Client: What surface does this minibinder cover on its target, a MarR family transcriptional regulator?

Target: MDEVNVLPQQLDLTAGLIRSSALVQDILAAASAEHGLTPQQSQLMCVVGDTPSSMVRLGALLRIGKSSMTGLVHRAEQAGLIQRAPDPGDGRSTLIMLTAEGRRANSAFRATVGERIEHIIATLSAAERSNLTAALSRVALTNQAPQTWPTEQED

Starting binder: GKSLKEKFQELIKKFYKKAMKAFKKYKGDIKKFEKEFEKLKKDLVKEFKKYGEKHKKDFSEEEFEDYLEQISILVKYYFKQIKRKFKQ

The two are predicted to dock like this:
Amino acid sequence: MDEVNVLPQQLDLTAGLIRSSALVQDILAAASAEHGLTPQQSQLMCVVGDTPSSMVRLGALLRIGKSSMTGLVHRAEQAGLIQRAPDPGDGRSTLIMLTAEGRRANSAFRATVGERIEHIIATLSAAERSNLTAALSRVALTNQAPQTWPTEQED
Amino acid sequence: GKSLKEKFQELIKKFYKKAMKAFKKYKGDIKKFEKEFEKLKKDLVKEFKKYGEKHKKDFSEEEFEDYLEQISILVKYYFKQIKRKFKQ
Repeated sequence: MDEVNVLPQQLDLTAGLIRSSALVQDILAAASAEHGLTPQQSQLMCVVGDTPSSMVRLGALLRIGKSSMTGLVHRAEQAGLIQRAPDPGDGRSTLIMLTAEGRRANSAFRATVGERIEHIIATLSAAERSNLTAALSRVALTNQAPQTWPTEQED
Repeated sequence: GKSLKEKFQELIKKFYKKAMKAFKKYKGDIKKFEKEFEKLKKDLVKEFKKYGEKHKKDFSEEEFEDYLEQISILVKYYFKQIKRKFKQ
């Protein structure tokens, strides 16, 4: 990356989104490391959350293939973060859900990420935060962005 | 003895089998299924609590309460998913 240190003006929307995404990914990776988790373990726990989920659904959300998904689930199970349960929707499949340790690890990870996000947006006004929330929500929902970060208001 | 995790998994599997059996038995009568499901839920919670009391020195109260929460999550999920089958 070339040194671009004299941009006193506003980034355009595309650049703003791309650079903000990179910043968020750095926060996620650092928070994972702080809690002794691989990035894949953090992502799996976050996606599962409080919603028991099939391997197929999780693979689609995580955008990884069956063999990679099987390996991830095996390692997370060996680490005590997830467990399996029978699937009433399809008797030939299993559900993945968090263990007690997985729930605690996920809560701690999410709290660290939340703190870091609050820190990087600290200079935004209340109006700016409200407008940003509304715009990002519209973009994500209209385009059916994957539910990779469950919210507390979701039933 | 069994760990708290192993007992949880044992009881959930038993609950699943009984819940699916109740669904098949009461397939045309969602009200009867709901009544039986509630009984199965109470039995599951009662049995897990009985195991927890018997073995309370083997785990923390926090760990036990976390498994009770997991039971609640899974039972709610099972109820929702099985009720969808009545619409099919």

Consultant: The binder's first and third helices cover the target's strands around Gln83 and Met97, loops bearing Pro52 and Pro88, and a helix carrying Arg103 and Arg104. All structures and binding effects here are computed estimates awaiting experimental confirmation.

Client: In the model, does H55N tighten or loosen the complex?

Consultant: Neither, so the starting design remains the baseline, our running best. In the binder's second helix, neither His55 nor Asn55 makes lasting contact with the target.

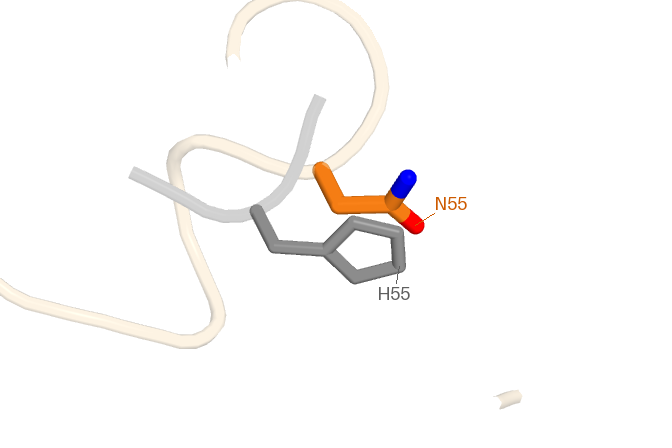
H55N has no target residue near enough to draw; close-ups show old side chains gray, new ones orange and target residues blue. In every panel, a dashed line is a polar contact in that particular model; only those that persist from model to model count as bonds in the text.

Client: True or false: L74M boosts affinity.

Consultant: False; predicted affinity falls. The binder's third-helix Leu74 rests against target Pro52, Ala85 and Met97. Methionine yields no reliable pose, so perhaps branched leucine fits this nonpolar patch better than a longer, flexible chain.

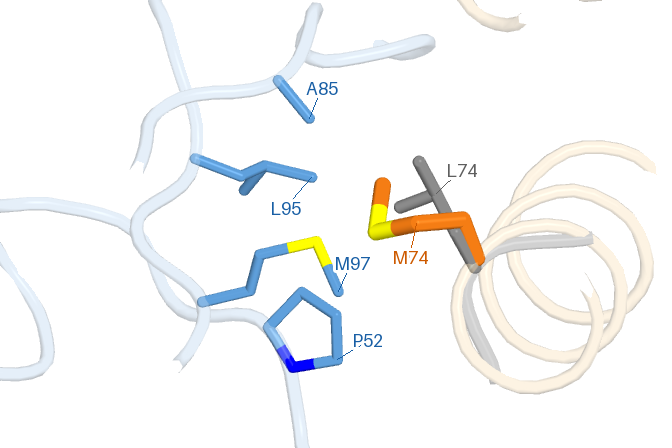
L74M beside target Pro52, Ala85, Leu95 and Met97.

Client: What's the binding outcome of K13Q?

Consultant: No meaningful predicted shift. In the binder's first helix, Lys13 has no stable contact and Gln13 only grazes target Pro86. The baseline stays.

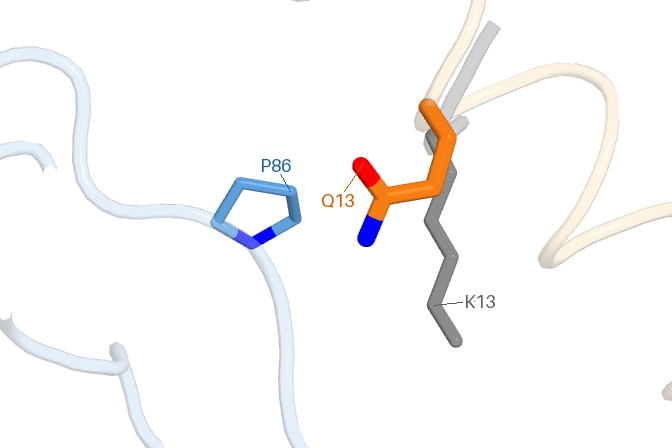
K13Q near target Pro86.

Client: Your verdict on Y78K: help, hindrance or neither?

Consultant: A major predicted hindrance. The binder's third-helix Tyr78 hydrogen-bonds to the target's Pro86 backbone and lies against Pro88. Lysine gives no dependable pose, plausibly because it lacks a flat ring to cover proline.

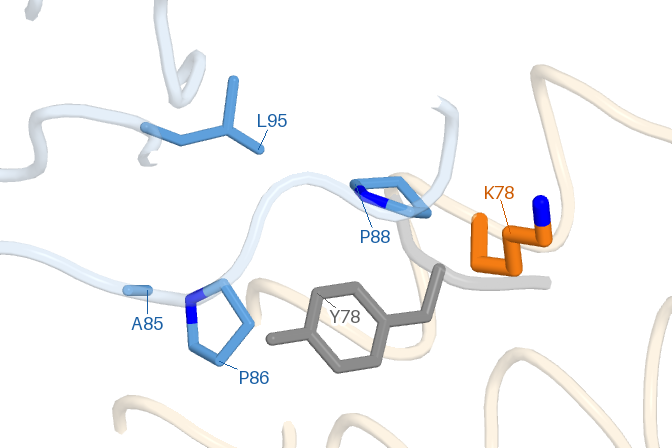
Y78K with target Ala85, Pro86, Pro88 and Leu95.

Client: Does K5R+E69A+I82A tighten or loosen the complex?

Consultant: It greatly loosens the modelled complex, leaving the pose uncertain. Beforehand, binder Lys5 brushes target Gln83, while binder Glu69 and Ile82 lean on target Arg103 and Pro88, respectively. Alanines probably cannot reach those partners, but no single edit can be blamed.

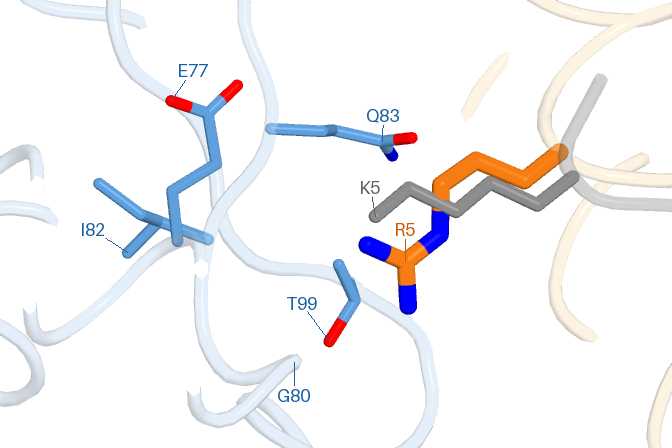
K5R with target Glu77, Gly80, Ile82, Gln83 and Thr99.

Client: True or false: E62K+Y77H+Q81V raises affinity.

Consultant: True; predicted affinity rises sharply, making this the baseline. On the binder's third helix, Val81 settles against target Pro88, which Gln81 only skimmed. Binder His77 keeps tyrosine's contact with target Pro52 but drops Leu95. Binder Lys62 puts a like charge near target Arg104, which Glu62 hardly reached.

Elsewhere, binder Gln9 gains a hydrogen bond to the target's Arg84 backbone, and binder Tyr16 leaves target Asp87. Better nonpolar packing may outweigh the repulsion, though the edits' shares are unknown.

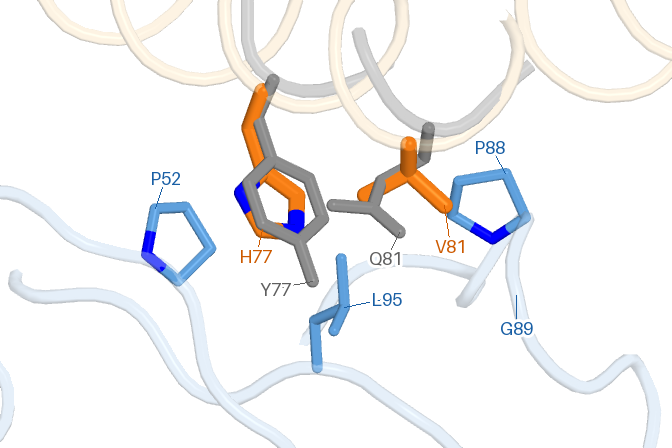
Y77H+Q81V with target Pro52, Pro88, Gly89 and Leu95.

Client: What does Q70E do for binding?

Consultant: It brings a predicted improvement and joins the baseline. Like glutamine, binder Glu70 hydrogen-bonds to target Gln83 and contacts Thr99, but it adds a hydrogen bond to the target's Ala100 backbone and a salt bridge to Arg103. A similarly sized, negative side chain seems to suit this positive patch. Binder His77 also gains a hydrogen bond to the target's Pro52 backbone.

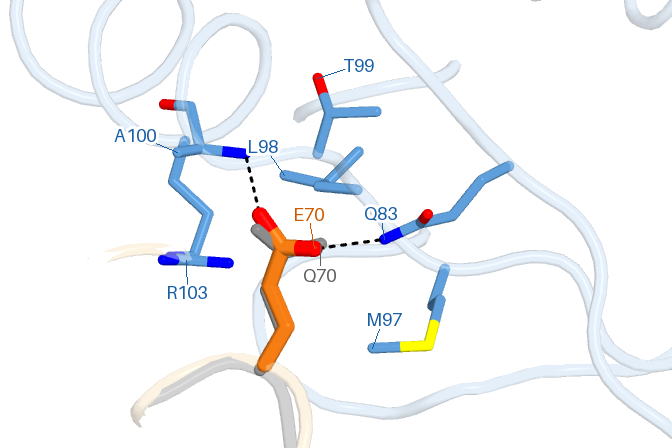
Q70E among target Gln83, Thr99, Ala100 and Arg103.

Client: Is Q9A+K13E+I82V a help, a hindrance or neither?

Consultant: A hindrance in the model. Binder Ala9 cannot make glutamine's bond to target Arg84, and the binder's shorter Val82 scarcely reaches target Pro88. Binder position 13 still only grazes target Pro86, while binder Ile12 leaves target Ala85. Any of these losses could contribute.

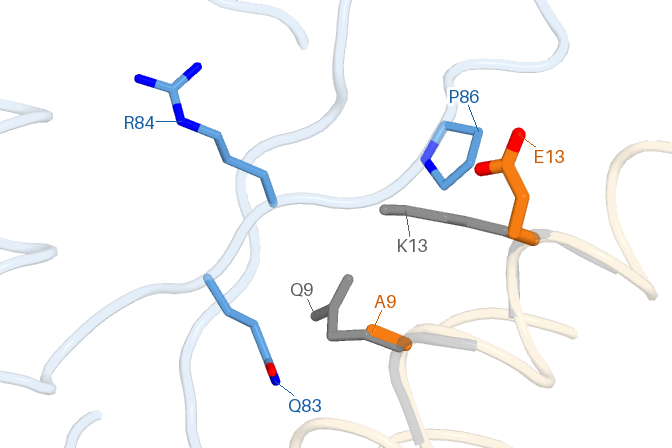
Q9A+K13E near target Gln83, Arg84 and Pro86.

Client: Is the complex tighter or looser with K13Y+K62E+K80Y?

Consultant: Neither; it is computed to be about the same, so the baseline holds. Binder Glu62 replaces repulsion with a salt bridge to target Arg104, while both tyrosines engage as little as the lysines did. Binder Glu70 and Leu74 gain packing, but binder Phe8, Gln9 and Ile12 lose contacts, possibly cancelling the gains.

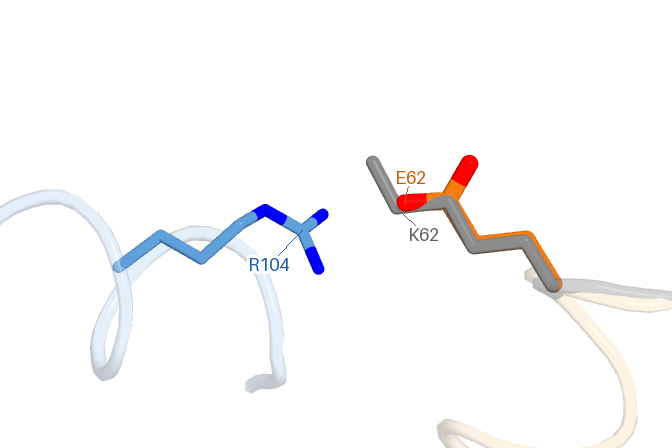
K62E beside target Arg104.

Client: True or false: Y16K+E69D+I73V boosts affinity.

Consultant: False; predicted affinity drops steeply. Binder Lys16 keeps target Pro88 but loses tyrosine's contact with Pro86. Binder Asp69 loses the salt bridge to target Arg103, and binder Val73 trades that arginine for target Asp50. Reach may matter, since both edits preserve the chemistry while shortening the chain.

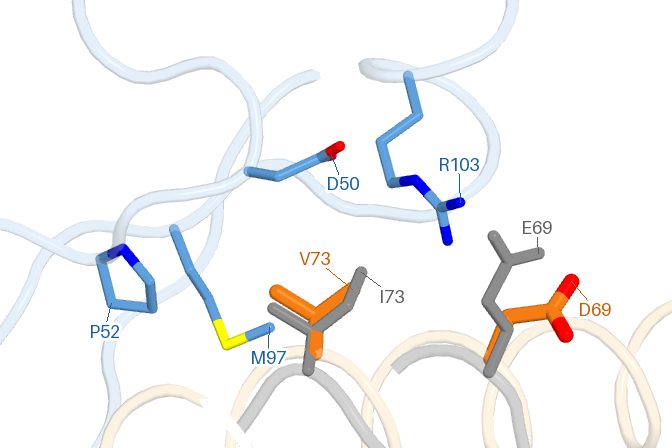
E69D+I73V with target Asp50, Pro52, Met97 and Arg103.

Client: What's the outcome of F8D+Q9K+K13L?

Consultant: A large reduction in predicted binding. Binder Phe8's packing against target Gln83 and binder Gln9's bond to target Arg84 vanish, and their charged replacements find no steady partner. Binder Leu13 stays marginal, and binder Ile12 leaves target Ala85. The first helix apparently loses much of its hold on the strand.

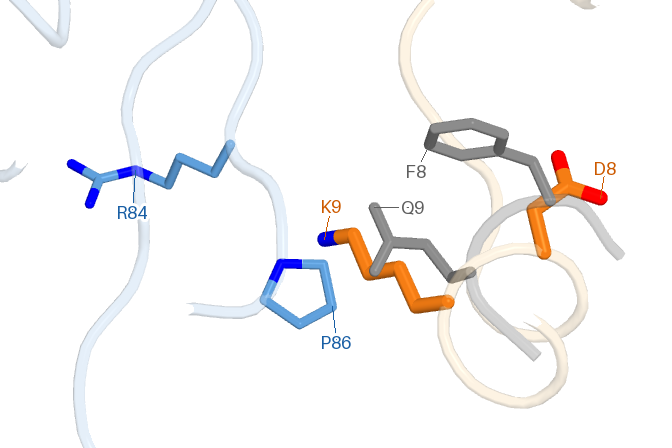
F8D+Q9K near target Arg84 and Pro86, with the old binder overlaid on the new pose.

Client: Could you give me your verdict on K13Q+Y67K+F86I?

Consultant: A predicted help, and all three enter the baseline. Binder Lys67 hydrogen-bonds to target Gln83, which tyrosine only brushed, and binder Gln13 now rests on target Pro86. Binder position 86 stays out of contact. Binder Lys85 gains a bond to the target's Gly89 backbone, while binder Ile12 loses target Ala85. K13Q alone was neutral in an earlier round, so the other edits or the changed background probably matter.

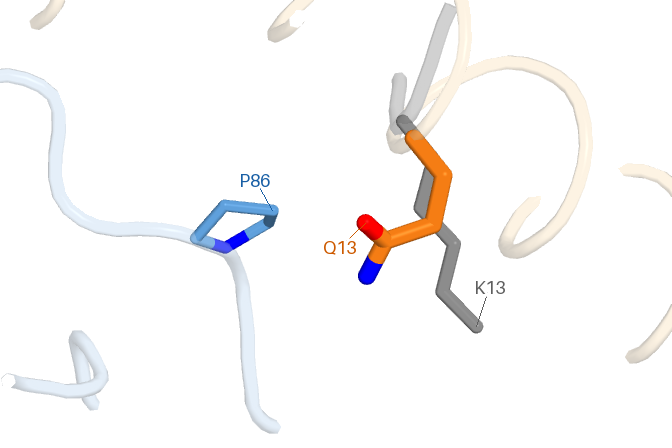
K13Q alongside target Pro86.

Client: Does F8I+Q13I+Y78F tighten or loosen things?

Consultant: It loosens the modelled complex. The isoleucines lose their predecessors' contacts with target Gln83 and Pro86. Binder Phe78 still covers target Pro88 but lacks the hydroxyl that bonds to Pro86. Despite some new packing elsewhere, binder Gln9 loses its backbone bond too, and binder Tyr16 and Met20 lose proline contacts, so the cause may be shared.

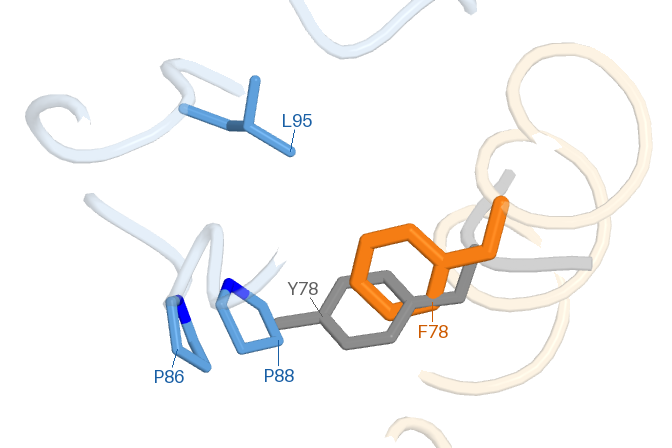
Y78F with target Pro86, Pro88 and Leu95.

Client: True or false: K62I+E69R+E70R increases affinity.

Consultant: False; expected affinity falls a long way. Binder Ile62 removes a like charge near target Arg104, but both new arginines put one near target Arg103. Binder Glu69's salt bridge goes, as does binder Asp66's. Binder Arg70 bonds to the target's Leu98 backbone instead of Gln83 and Ala100. Repulsion is a likely contributor.

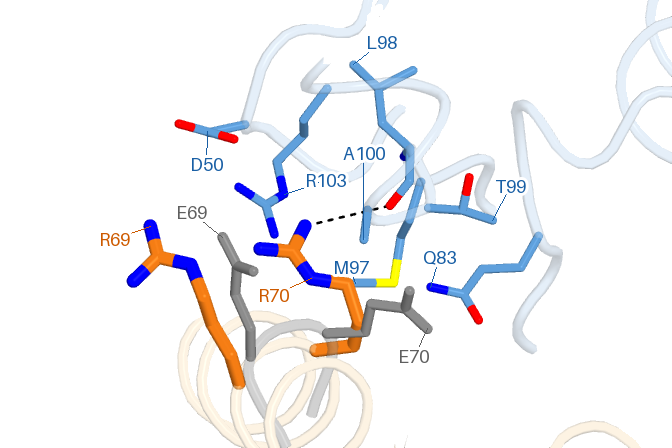
E69R+E70R among target Gln83, Met97, Leu98, Ala100 and Arg103.

Client: How does binding fare with Q9E+M20T+K85I?

Consultant: A large predicted reduction, with a shifted pose. Binder Glu9 loses the bond to target Arg84, and binder Thr20 only skims target Pro88, where methionine packed. Binder Ile85 touches that proline but cannot donate lysine's hydrogen bonds to the target's Pro88 and Gly89 backbone. New bonds from binder Gln13 and Tyr16 apparently fail to compensate.

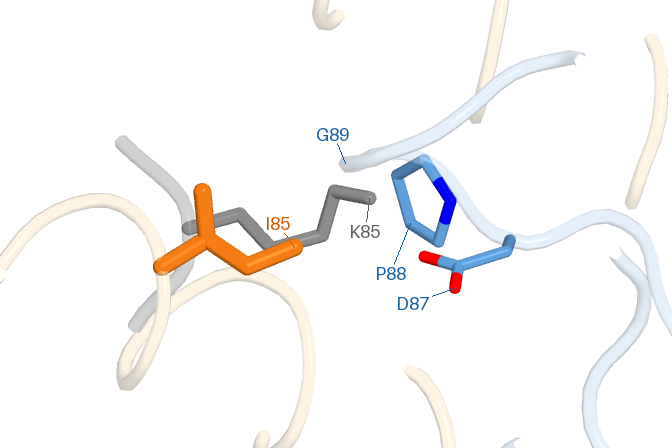
K85I near target Asp87, Pro88 and Gly89, with the old binder overlaid on the new pose.

Client: Would Y78T help, hinder or do neither?

Consultant: It is predicted to hinder severely. Binder Thr78 still touches target Pro88 but loses the bond to the Pro86 backbone. Binder Tyr16 takes up that bond, yet binder Phe8, Met20 and Val81 lose packing. Tyrosine's length and ring may support the surrounding interface.

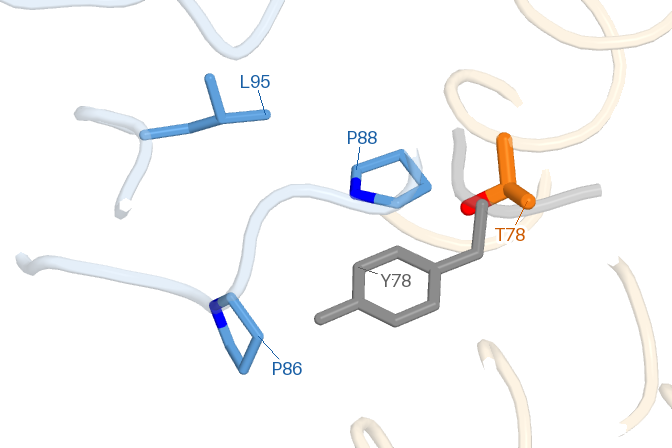
Y78T with target Pro86, Pro88 and Leu95.

Client: Does Q9M+I73Y+V81L tighten or loosen the complex?

Consultant: It loosens it greatly in the model. Binder Met9 swaps a backbone bond for packing along the strand. Binder Tyr73 bonds to the target's Leu98 backbone but abandons Pro52. Binder Leu81 keeps target Pro88, while binder Met20 and Ile82 lose it and binder Lys85 releases target Gly89. Added bulk may disturb the fit.

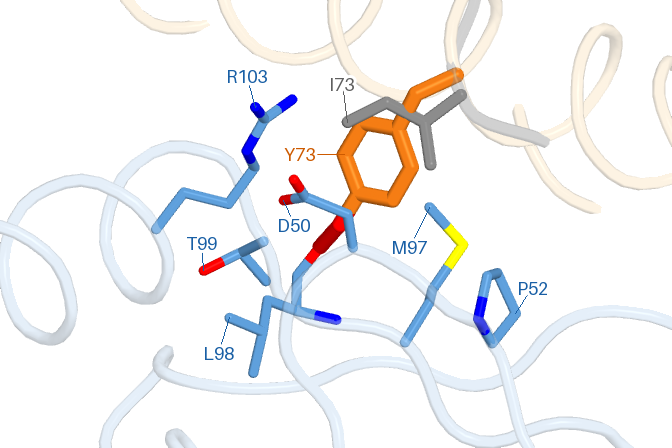
I73Y among target Asp50, Pro52, Met97, Leu98 and Arg103.

Client: Which design comes out best overall?

Consultant: The one carrying K13Q+E62K+Y67K+Q70E+Y77H+Q81V+F86I. It is predicted to bind far better than the start, with a confidently modelled interface.

Final binder: GKSLKEKFQELIQKFYKKAMKAFKKYKGDIKKFEKEFEKLKKDLVKEFKKYGEKHKKDFSEKEFEDKLEEISILVKHYFKVIKRKIKQ

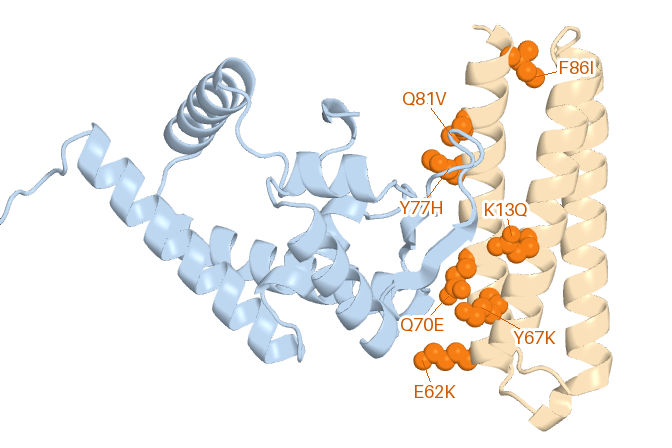
The final complex, with the target pale blue, the binder pale orange and side chains that differ from the start as orange spheres.

Client: So what does this target want from a binder?

Consultant: The predictions favor surrounding target Pro88 with the binder's rings and nonpolar chains: Tyr16, Met20, Tyr78, Val81 and Ile82. Around target Pro52 and Met97, they favor branched binder Ile73 and Leu74, with His77 alongside. The target's Arg103 and Arg104 patch suits acidic binder Asp66, Glu69 and Glu70. Binder Gln9 and Lys85 supply hydrogen-bond donors to the target's backbone, while binder Phe8 and Lys67 engage target Gln83.

Single edits support binder Glu70, Leu74 and Tyr78 most directly; the rest is inferred from contacts and combined edits. The predictions argue against replacing binder Tyr78, removing those donors, resizing binder Ile73 or placing positive charges beside target Arg103.